A tryptophan in a loop of UPF0102 protein GCM10011511_10800, from Bacteroidota, marks one side of the site where this nanobody (VHH) is modelled to sit. Nearby, a target strand offers its backbone for hydrogen bonding.

Target sequence: MPSNTEIGSRGEMLAAQWLTKQGFDILKRNFRHGRYEVDIIAGRNAILHFIEVKSRRSITYGHPEESISRKKLEHILQGAAGWLCQWPGYRRVQYDVLAITIRNGAPPEYAFFEDVYL

Starting nanobody: QVQLQESGGGLVQAGGSLRLSCTYSGQPLSNYAMGWFRQAPGKERETVATIGRSGDYTQYADAVKGRFTISRDNAKDTVYLEMNSLKPEDTAVYYCASGTILYGLLYPDNWGQGTQVTVSS

Folding the sequences together gives this model.
């Protein structure tokens, strides 16, 4: 099996490709704010999306939202005014999760959870 | 076939203004991020300005910030470059390009033929 690092790298590449097909401009990767790092920042329809990418090799029970750090979510969203100043063409910020299941011999499976709020 | 066609170039005095237009045919402009590039004689082609698919993201080369404005009208399949306070060093062939923004940079897939801009001192 690939290492967690190899799965993570593949997952981020797959995420960028998938998001591009969905009409996003991919603005930044591995965005660091304090101790937290967001995998992808992307823009679409005046919304600035802070996207966590979750990748795994198998389908397991559990919800992507259950693995989200409340502190990270709150920290990123509390900075919204600053993000909109940094990227002034956008009018709101949201936090999303893109779950990717990587399967042998089959196309990857994508589940996109927009505007997660805990 | 996808085609990009620039217009609006010409000769202008230093301090003057020009508006470049780029029309796109074959596919809706809204499918693409767009950019303006320029190439002066003996120099490599350089990015001037880029704009995201819906117009929300823009980026400018340092040399043109505050003087040039990129915009798009997806209903008319047209991208514009408003050039103000022009300087002789802005003299170049200006190219329109379409592509994808990945990690903040435009990666062009298609190029126009270019339009000459000449700024006299």
């Amino acid at each position: 099996m690939p290492s967690n690092t190899e799965i993570g790298s593949r997952g981020e590449m797959l995420a960028a490709q998938w998001l591009t097909k969905q009409g996003f401009d991919i603005l930044k990767r591995n965005f660091r704010h304090g101790r937290y790092e967001v995998d992808i920042i992307a823009g679409r329809n005046a919304i600035l999306h802070f996207i966590e990418v979750k990748s795994r090799r198998s389908i397991t029970y559990g919800h992507p939202e259950e693995s989200i750090s409340r502190k990270k979510l709150e920290h990123i969203l509390q900075g919204a005014a600053g993000w909109l100043c940094q990227w002034p063409g956008y009018r709101r910020v949201q936090y999303d999760v893109l779950a990717i299941t990587i399967r042998n011999g089959a196309p990857p499976e994508y589940a996109f959870f927009e505007d997660v709020y805990l | 076939q996808v085609q990009l066609q620039e217009s609006g170039g010409g000769l202008v005095q230093a301090g003057g203004s020009l508006r470049l237009s780029c029309t796109y045919s074959g596919q809706p402009l809204s499918n693409y991020a767009m950019g303006w590039f320029r190439q002066a004689p003996g120099k490599e082609r350089e990015t001037v300005a880029t704009i995201g698919r819906s117009g929300d993201y823009t980026q400018y080369a340092d040399a043109v910030k505050g003087r040039f404005t990129i915009s798009r009208d997806n209903a008319k399949d047209t991208v514009y470059l408003e050039m103000n306070s022009l300087k002789p060093e802005d003299t170049a062939v200006y190219y329109c390009a379409s592509g994808t923004i990945l990690y903040g940079l435009l990666y062009p897939d298609n190029w126009g033929q270019g339009t000459q801009v000449t700024v006299s001192s």

Residues are numbered sequentially along each chain, not by an antibody scheme. All structures and binding changes here are computational predictions, not observations.

At the start, the binder's CDR3 runs along target Asp25 to Arg29, while CDR2 reaches from target Thr20 across to that tryptophan, Trp87. Each candidate makes one edit to the incumbent, the best binder so far.

The first candidate carries p.Tyr103Arg in CDR3. The tyrosine rests against target Ile26, Lys28 and Arg29 and shares a backbone hydrogen bond with Ile26. The prediction is a large regression from the incumbent. No reliable pose emerges, plausibly because the edit removes a ring and brings positive charge toward two basic target residues.

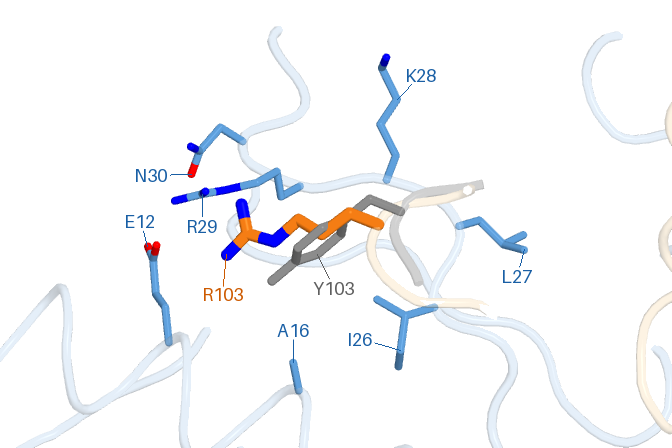
The p.Tyr103Arg variant laid onto the earlier pose, with the old side chain gray, the new one orange and target residues, including Ile26, Lys28 and Arg29, blue. Dashes in these pictures mark polar contacts in a single prediction; a bond that most other predictions lack is treated as absent in the text.

In CDR2, p.Arg53Lys replaces an arginine that hydrogen-bonds to the backbone of target Thr20, touches Gly23 and bonds to Asp25 through its own backbone. The computed verdict is strongly detrimental. The binder cannot be placed with confidence, which suggests that charge alone does not replace arginine's reach and branched hydrogen-bond donors.

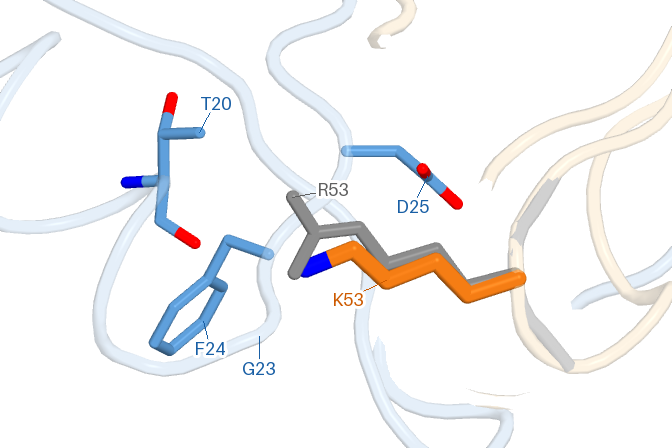
The p.Arg53Lys variant overlaid on the earlier pose, near target Thr20, Gly23 and Asp25.

The edit p.Ile101Val shortens a CDR3 residue that lies against target Asp25 and pairs backbones with Ile26. It makes for a far worse predicted binder. The docking becomes uncertain, and the contacts do not explain why one methylene should matter so much.

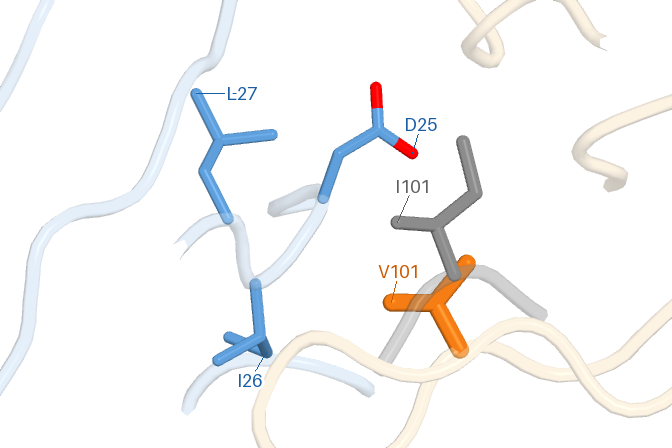
The p.Ile101Val variant on the earlier pose, beside target Asp25, Ile26 and Leu27.

With p.Tyr103Met, a flexible, uncharged chain replaces the ring lying on target Ile26, Lys28 and Arg29. The candidate is predicted to fall far behind the incumbent. It has no dependable pose, so the position probably needs a flat ring as well as hydrophobic bulk.

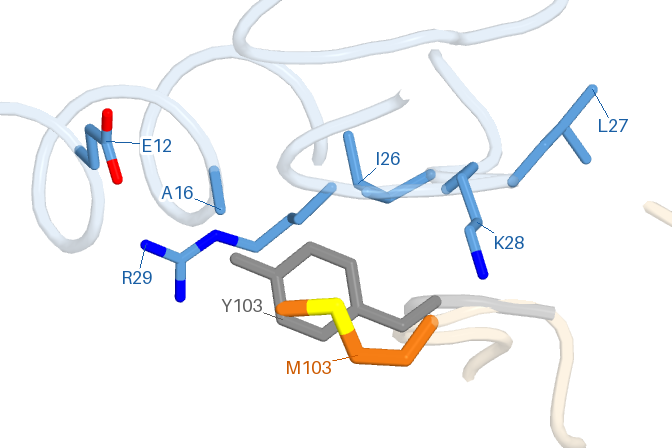
Close-up of p.Tyr103Met with target Ile26, Lys28 and Arg29.

The edit p.Gly52Ala adds a methyl group to a CDR2 residue that only grazes target Asp25. In the model, this is highly detrimental. No convincing complex forms; perhaps there is no room for the methyl, or the loop needs glycine's flexibility to position binder Arg53.

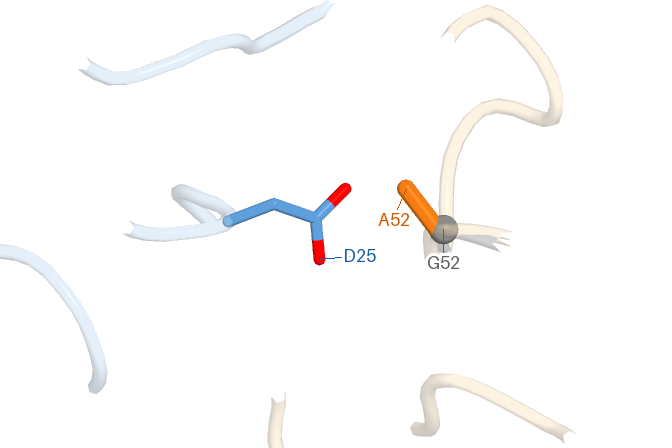
The p.Gly52Ala variant superimposed on the earlier pose, next to target Asp25.

Also in CDR2, p.Tyr57Ile puts a branched aliphatic chain where tyrosine meets target Leu27, Trp87 and Tyr90. The expected result is a much worse binder. Its placement is unresolved, and isoleucine likely cannot cover this largely aromatic patch as a ring does.

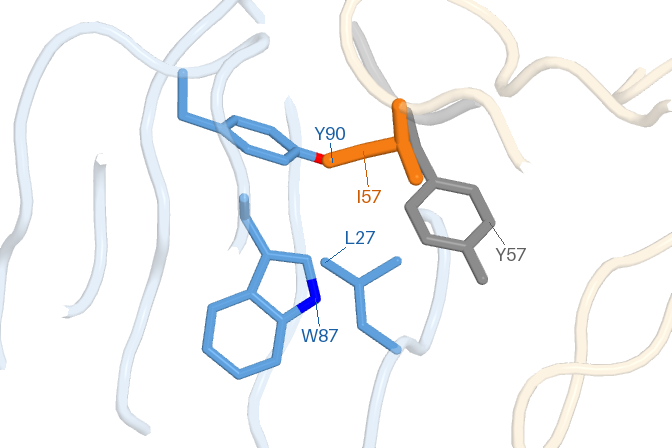
The p.Tyr57Ile variant on the earlier pose, with target Leu27, Trp87 and Tyr90.

The edit p.Arg53Ser puts a small polar residue in place of the arginine spanning target Thr20, Gly23 and Asp25. Modelling gives a steep regression from the incumbent. The pose is unreliable, presumably because serine's hydroxyl cannot reach the target backbone.

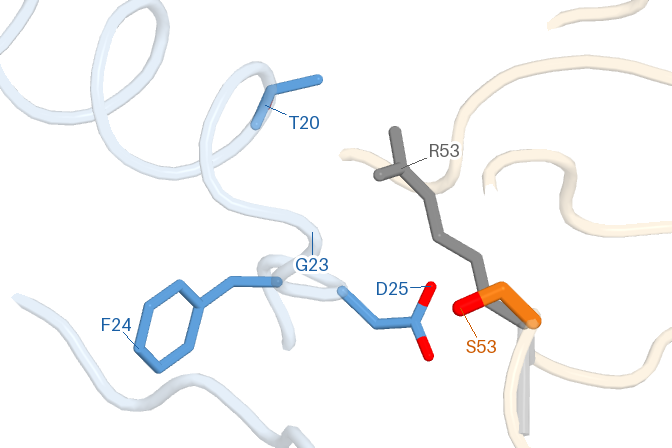
The p.Arg53Ser variant laid over the earlier pose, near target Thr20, Gly23 and Asp25.

With p.Arg53Tyr, an aromatic residue takes the arginine's place by target Thr20, Gly23 and Asp25. The predicted effect is severely detrimental. No clear binding mode appears, suggesting that a long, rigid side chain with a hydroxyl is a poor substitute for the guanidinium group.

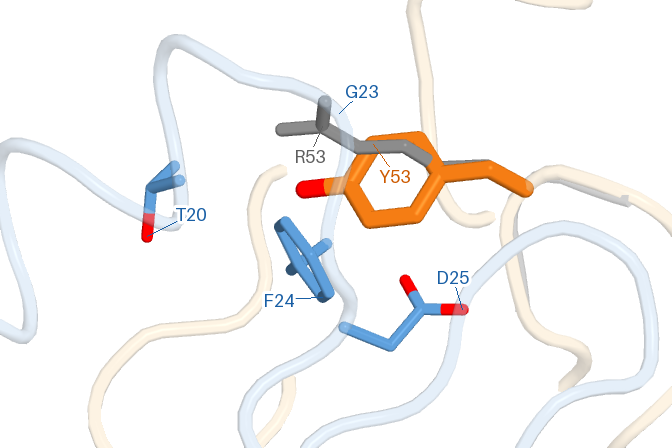
The p.Arg53Tyr variant on the earlier pose, facing target Thr20, Gly23 and Asp25.

The edit p.Arg53Val swaps the same arginine, in contact with target Thr20, Gly23 and Asp25, for a compact hydrophobe. This makes for a far poorer binder in the model. The interface is left undefined, likely because valine's side chain has neither the length nor any hydrogen-bond donor.

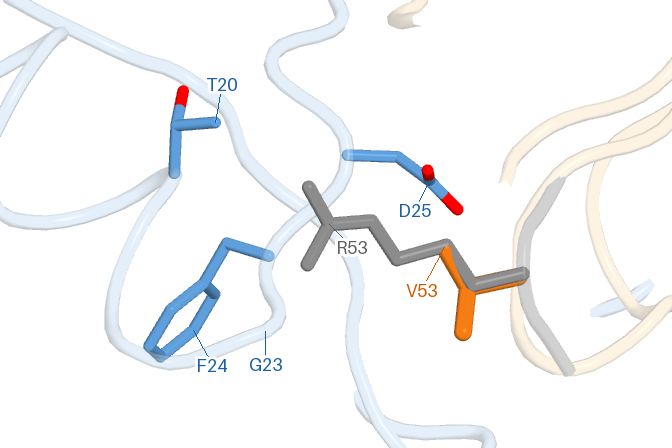
The p.Arg53Val variant overlaid on the earlier pose, with target Thr20, Gly23 and Asp25.

Next door, p.Ser54Leu enlarges a serine that only brushes target Asn45. The computed outcome is a large step back from the incumbent. There is no trustworthy pose, and so slight an original contact does not explain the loss.

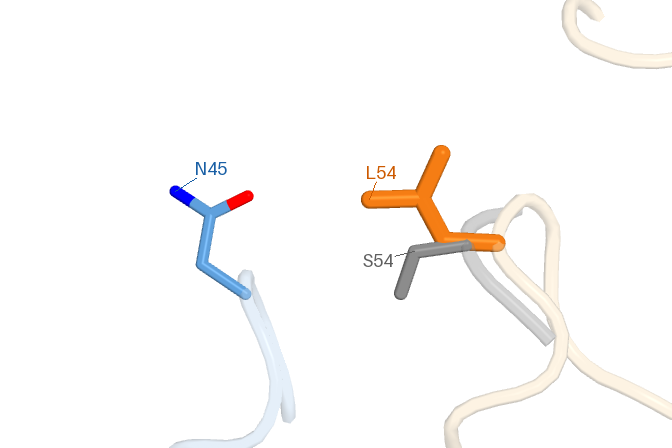
Close-up of p.Ser54Leu beside target Asn45.

In CDR3, p.Gly104Ser alters a glycine whose backbone hydrogen-bonds to those of target Ile26 and Leu27. The modelled verdict is heavily detrimental. The binder finds no settled position, possibly because such close backbone pairing leaves no space for a side chain.

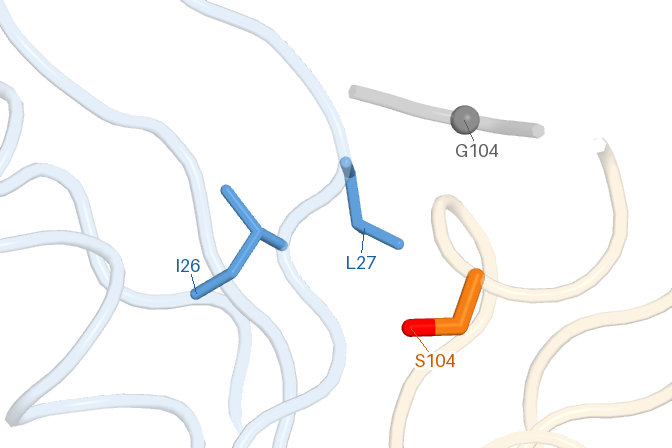
The p.Gly104Ser variant on the earlier pose, against target Ile26 and Leu27.

The edit p.Tyr57Phe removes the hydroxyl from the ring that meets target Leu27, Trp87 and Tyr90. It makes for a better predicted binder and becomes the incumbent. Phe57 keeps the contacts with Leu27 and Trp87, though not Tyr90 in this structure. The hydrophobic patch appears to want the ring, and may accept it more readily without a polar group to shed water from.

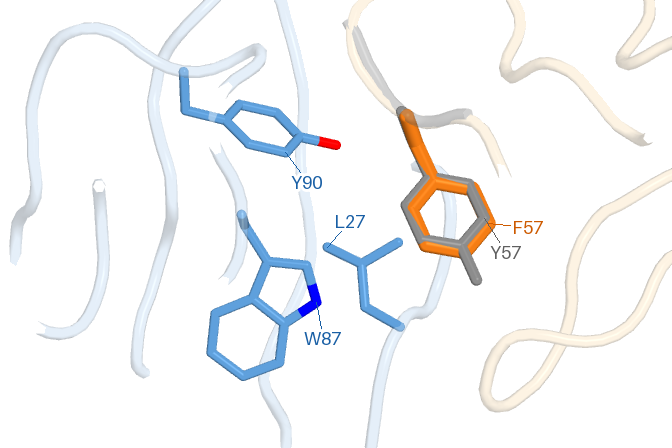
Close-up of p.Tyr57Phe with target Leu27, Trp87 and Tyr90.

On the Phe57 background, p.Arg53Val removes an arginine that hydrogen-bonds to target Thr20 and Asp25 and lies against Gly23 and Asp25. The prediction is a major regression from the incumbent. The pose is again doubtful, so the gain at position 57 does not seem to make the arginine dispensable.

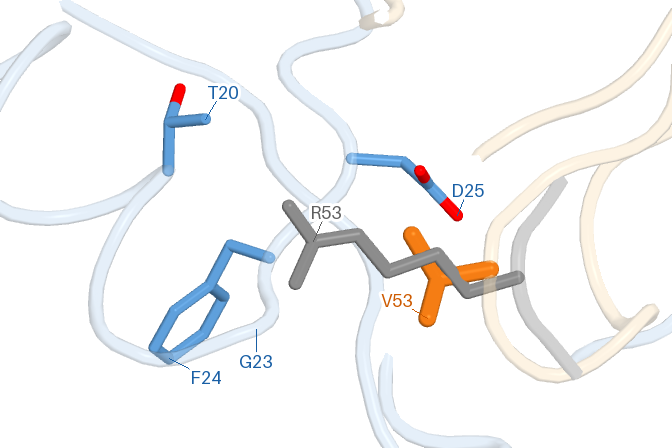
Close-up of p.Arg53Val near target Thr20, Gly23 and Asp25.

With p.Phe57Asn, a small amide replaces the ring against target Leu27 and Trp87. The edit is computed to be sharply detrimental. No credible docking results, consistent with a patch that favors an aromatic face over either a polar or a branched aliphatic group.

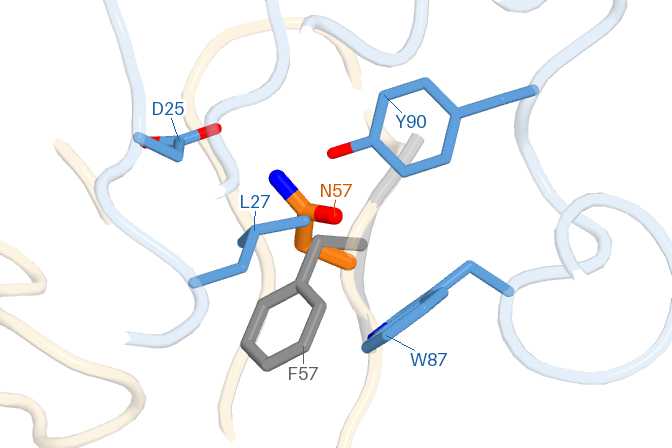
The p.Phe57Asn variant laid onto the earlier pose, by target Leu27, Trp87 and Tyr90.

The edit p.Tyr103Phe takes the hydroxyl from the tyrosine on target Ile26, Lys28 and Arg29. It yields a worse predicted binder. Phe103 retains the backbone bond to Ile26 and the contacts with Ile26 and Arg29, but loses Lys28. The ring seems enough to hold the pose, while the hydroxyl may suit surroundings more polar than those of binder position 57.

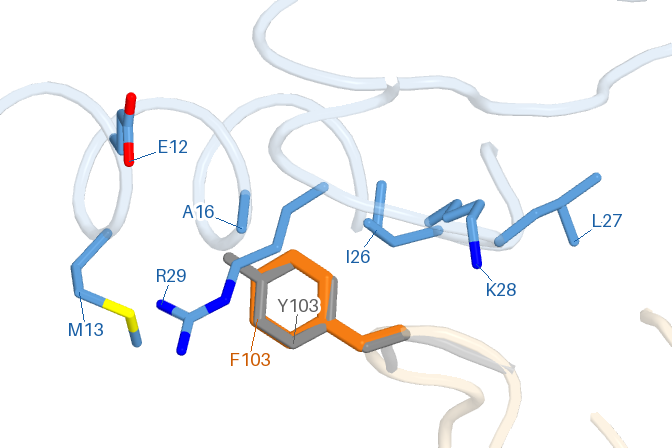
Close-up of p.Tyr103Phe with target Glu12, Ile26, Lys28 and Arg29.

In CDR3, p.Thr100Asn changes a threonine that leans on target Thr20. The model shows an improvement on the incumbent, and the edit is kept alongside Phe57. Asn100 still touches Thr20, but binder Arg53 trades its hydrogen bond to the Thr20 backbone for one to the backbone of target Phe24, and gains a salt bridge with Asp25. The benefit is probably indirect, through a better-seated arginine.

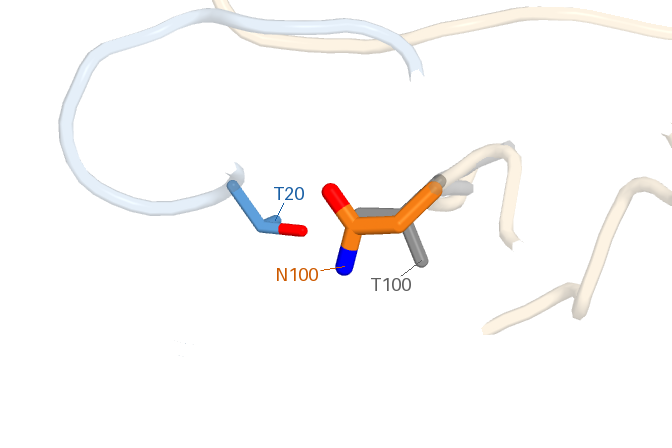
Close-up of p.Thr100Asn beside target Thr20.

With Phe57 and Asn100 in place, p.Tyr103Arg replaces the tyrosine that still pairs with the backbone of target Ile26 and covers Ile26, Lys28 and Arg29. The predicted verdict is strongly detrimental. Arg103 only skims target Leu27, Lys28 and Arg29, and the binder shifts. Its Arg53 regains the bond to target Thr20 but leaves Gly23, its Asp56 lets go of target Ala46, and its Phe57 picks up target Gly43 and Ala46. Losing the ring, perhaps with charge repulsion, appears to disturb both loops.

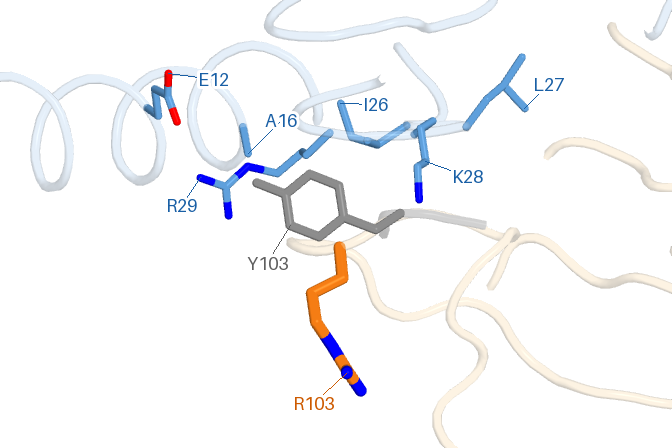
Close-up of p.Tyr103Arg with target Leu27, Lys28 and Arg29.

The edit p.Leu102Ile moves the branch point of a CDR3 side chain that rests on target Ile26. It makes for a better modelled binder and is carried forward. Ile102 contacts target Met1 and Pro2 instead, while binder Asp56 gains target Gly89 and the backbone of binder Thr58 hydrogen-bonds to target Trp87. The new shape may engage the target's N-terminus and let CDR2 settle closer.

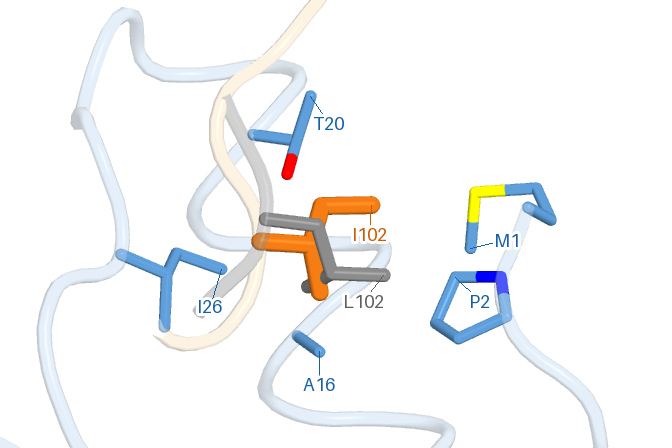
Close-up of p.Leu102Ile with target Met1, Pro2 and Ile26.

The best design combines p.Tyr57Phe, p.Thr100Asn and p.Leu102Ile. It is predicted to bind far better than the start, with a confidently modelled interface.

Final nanobody: QVQLQESGGGLVQAGGSLRLSCTYSGQPLSNYAMGWFRQAPGKERETVATIGRSGDFTQYADAVKGRFTISRDNAKDTVYLEMNSLKPEDTAVYYCASGNIIYGLLYPDNWGQGTQVTVSS

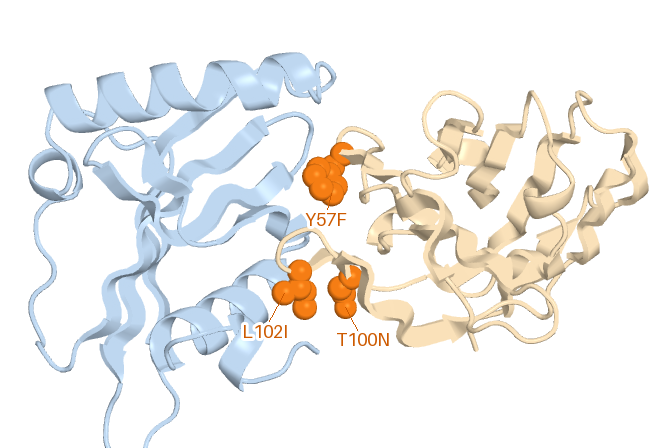
The whole final complex, with the target pale blue, the binder pale orange and the side chains from p.Tyr57Phe, p.Thr100Asn and p.Leu102Ile as orange spheres.

For this target, the predictions favor a CDR3 that pairs backbones with target Ile26 and Leu27 through binder Ile101, Tyr103 and Gly104, with the whole tyrosine lying against target Ile7, Ile26, Lys28 and Arg29. They prefer asparagine at binder position 100, beside target Thr20, and isoleucine at 102, against target Met1 and Pro2. Binder Tyr107, never edited, also meets those two residues and hydrogen-bonds to target Glu6.

In CDR2, they favor arginine at 53 for target Asp25 and the nearby backbone, and phenylalanine at 57 for target Leu27, Trp87 and Tyr90, all three of which it touches in the final complex. Binder Asp56 and Thr58 add hydrogen bonds on either side. The predictions argue against replacing binder Arg53, even with lysine, giving up the ring at 57 or 103, shortening Ile101, or adding bulk at Gly52, Ser54 or Gly104.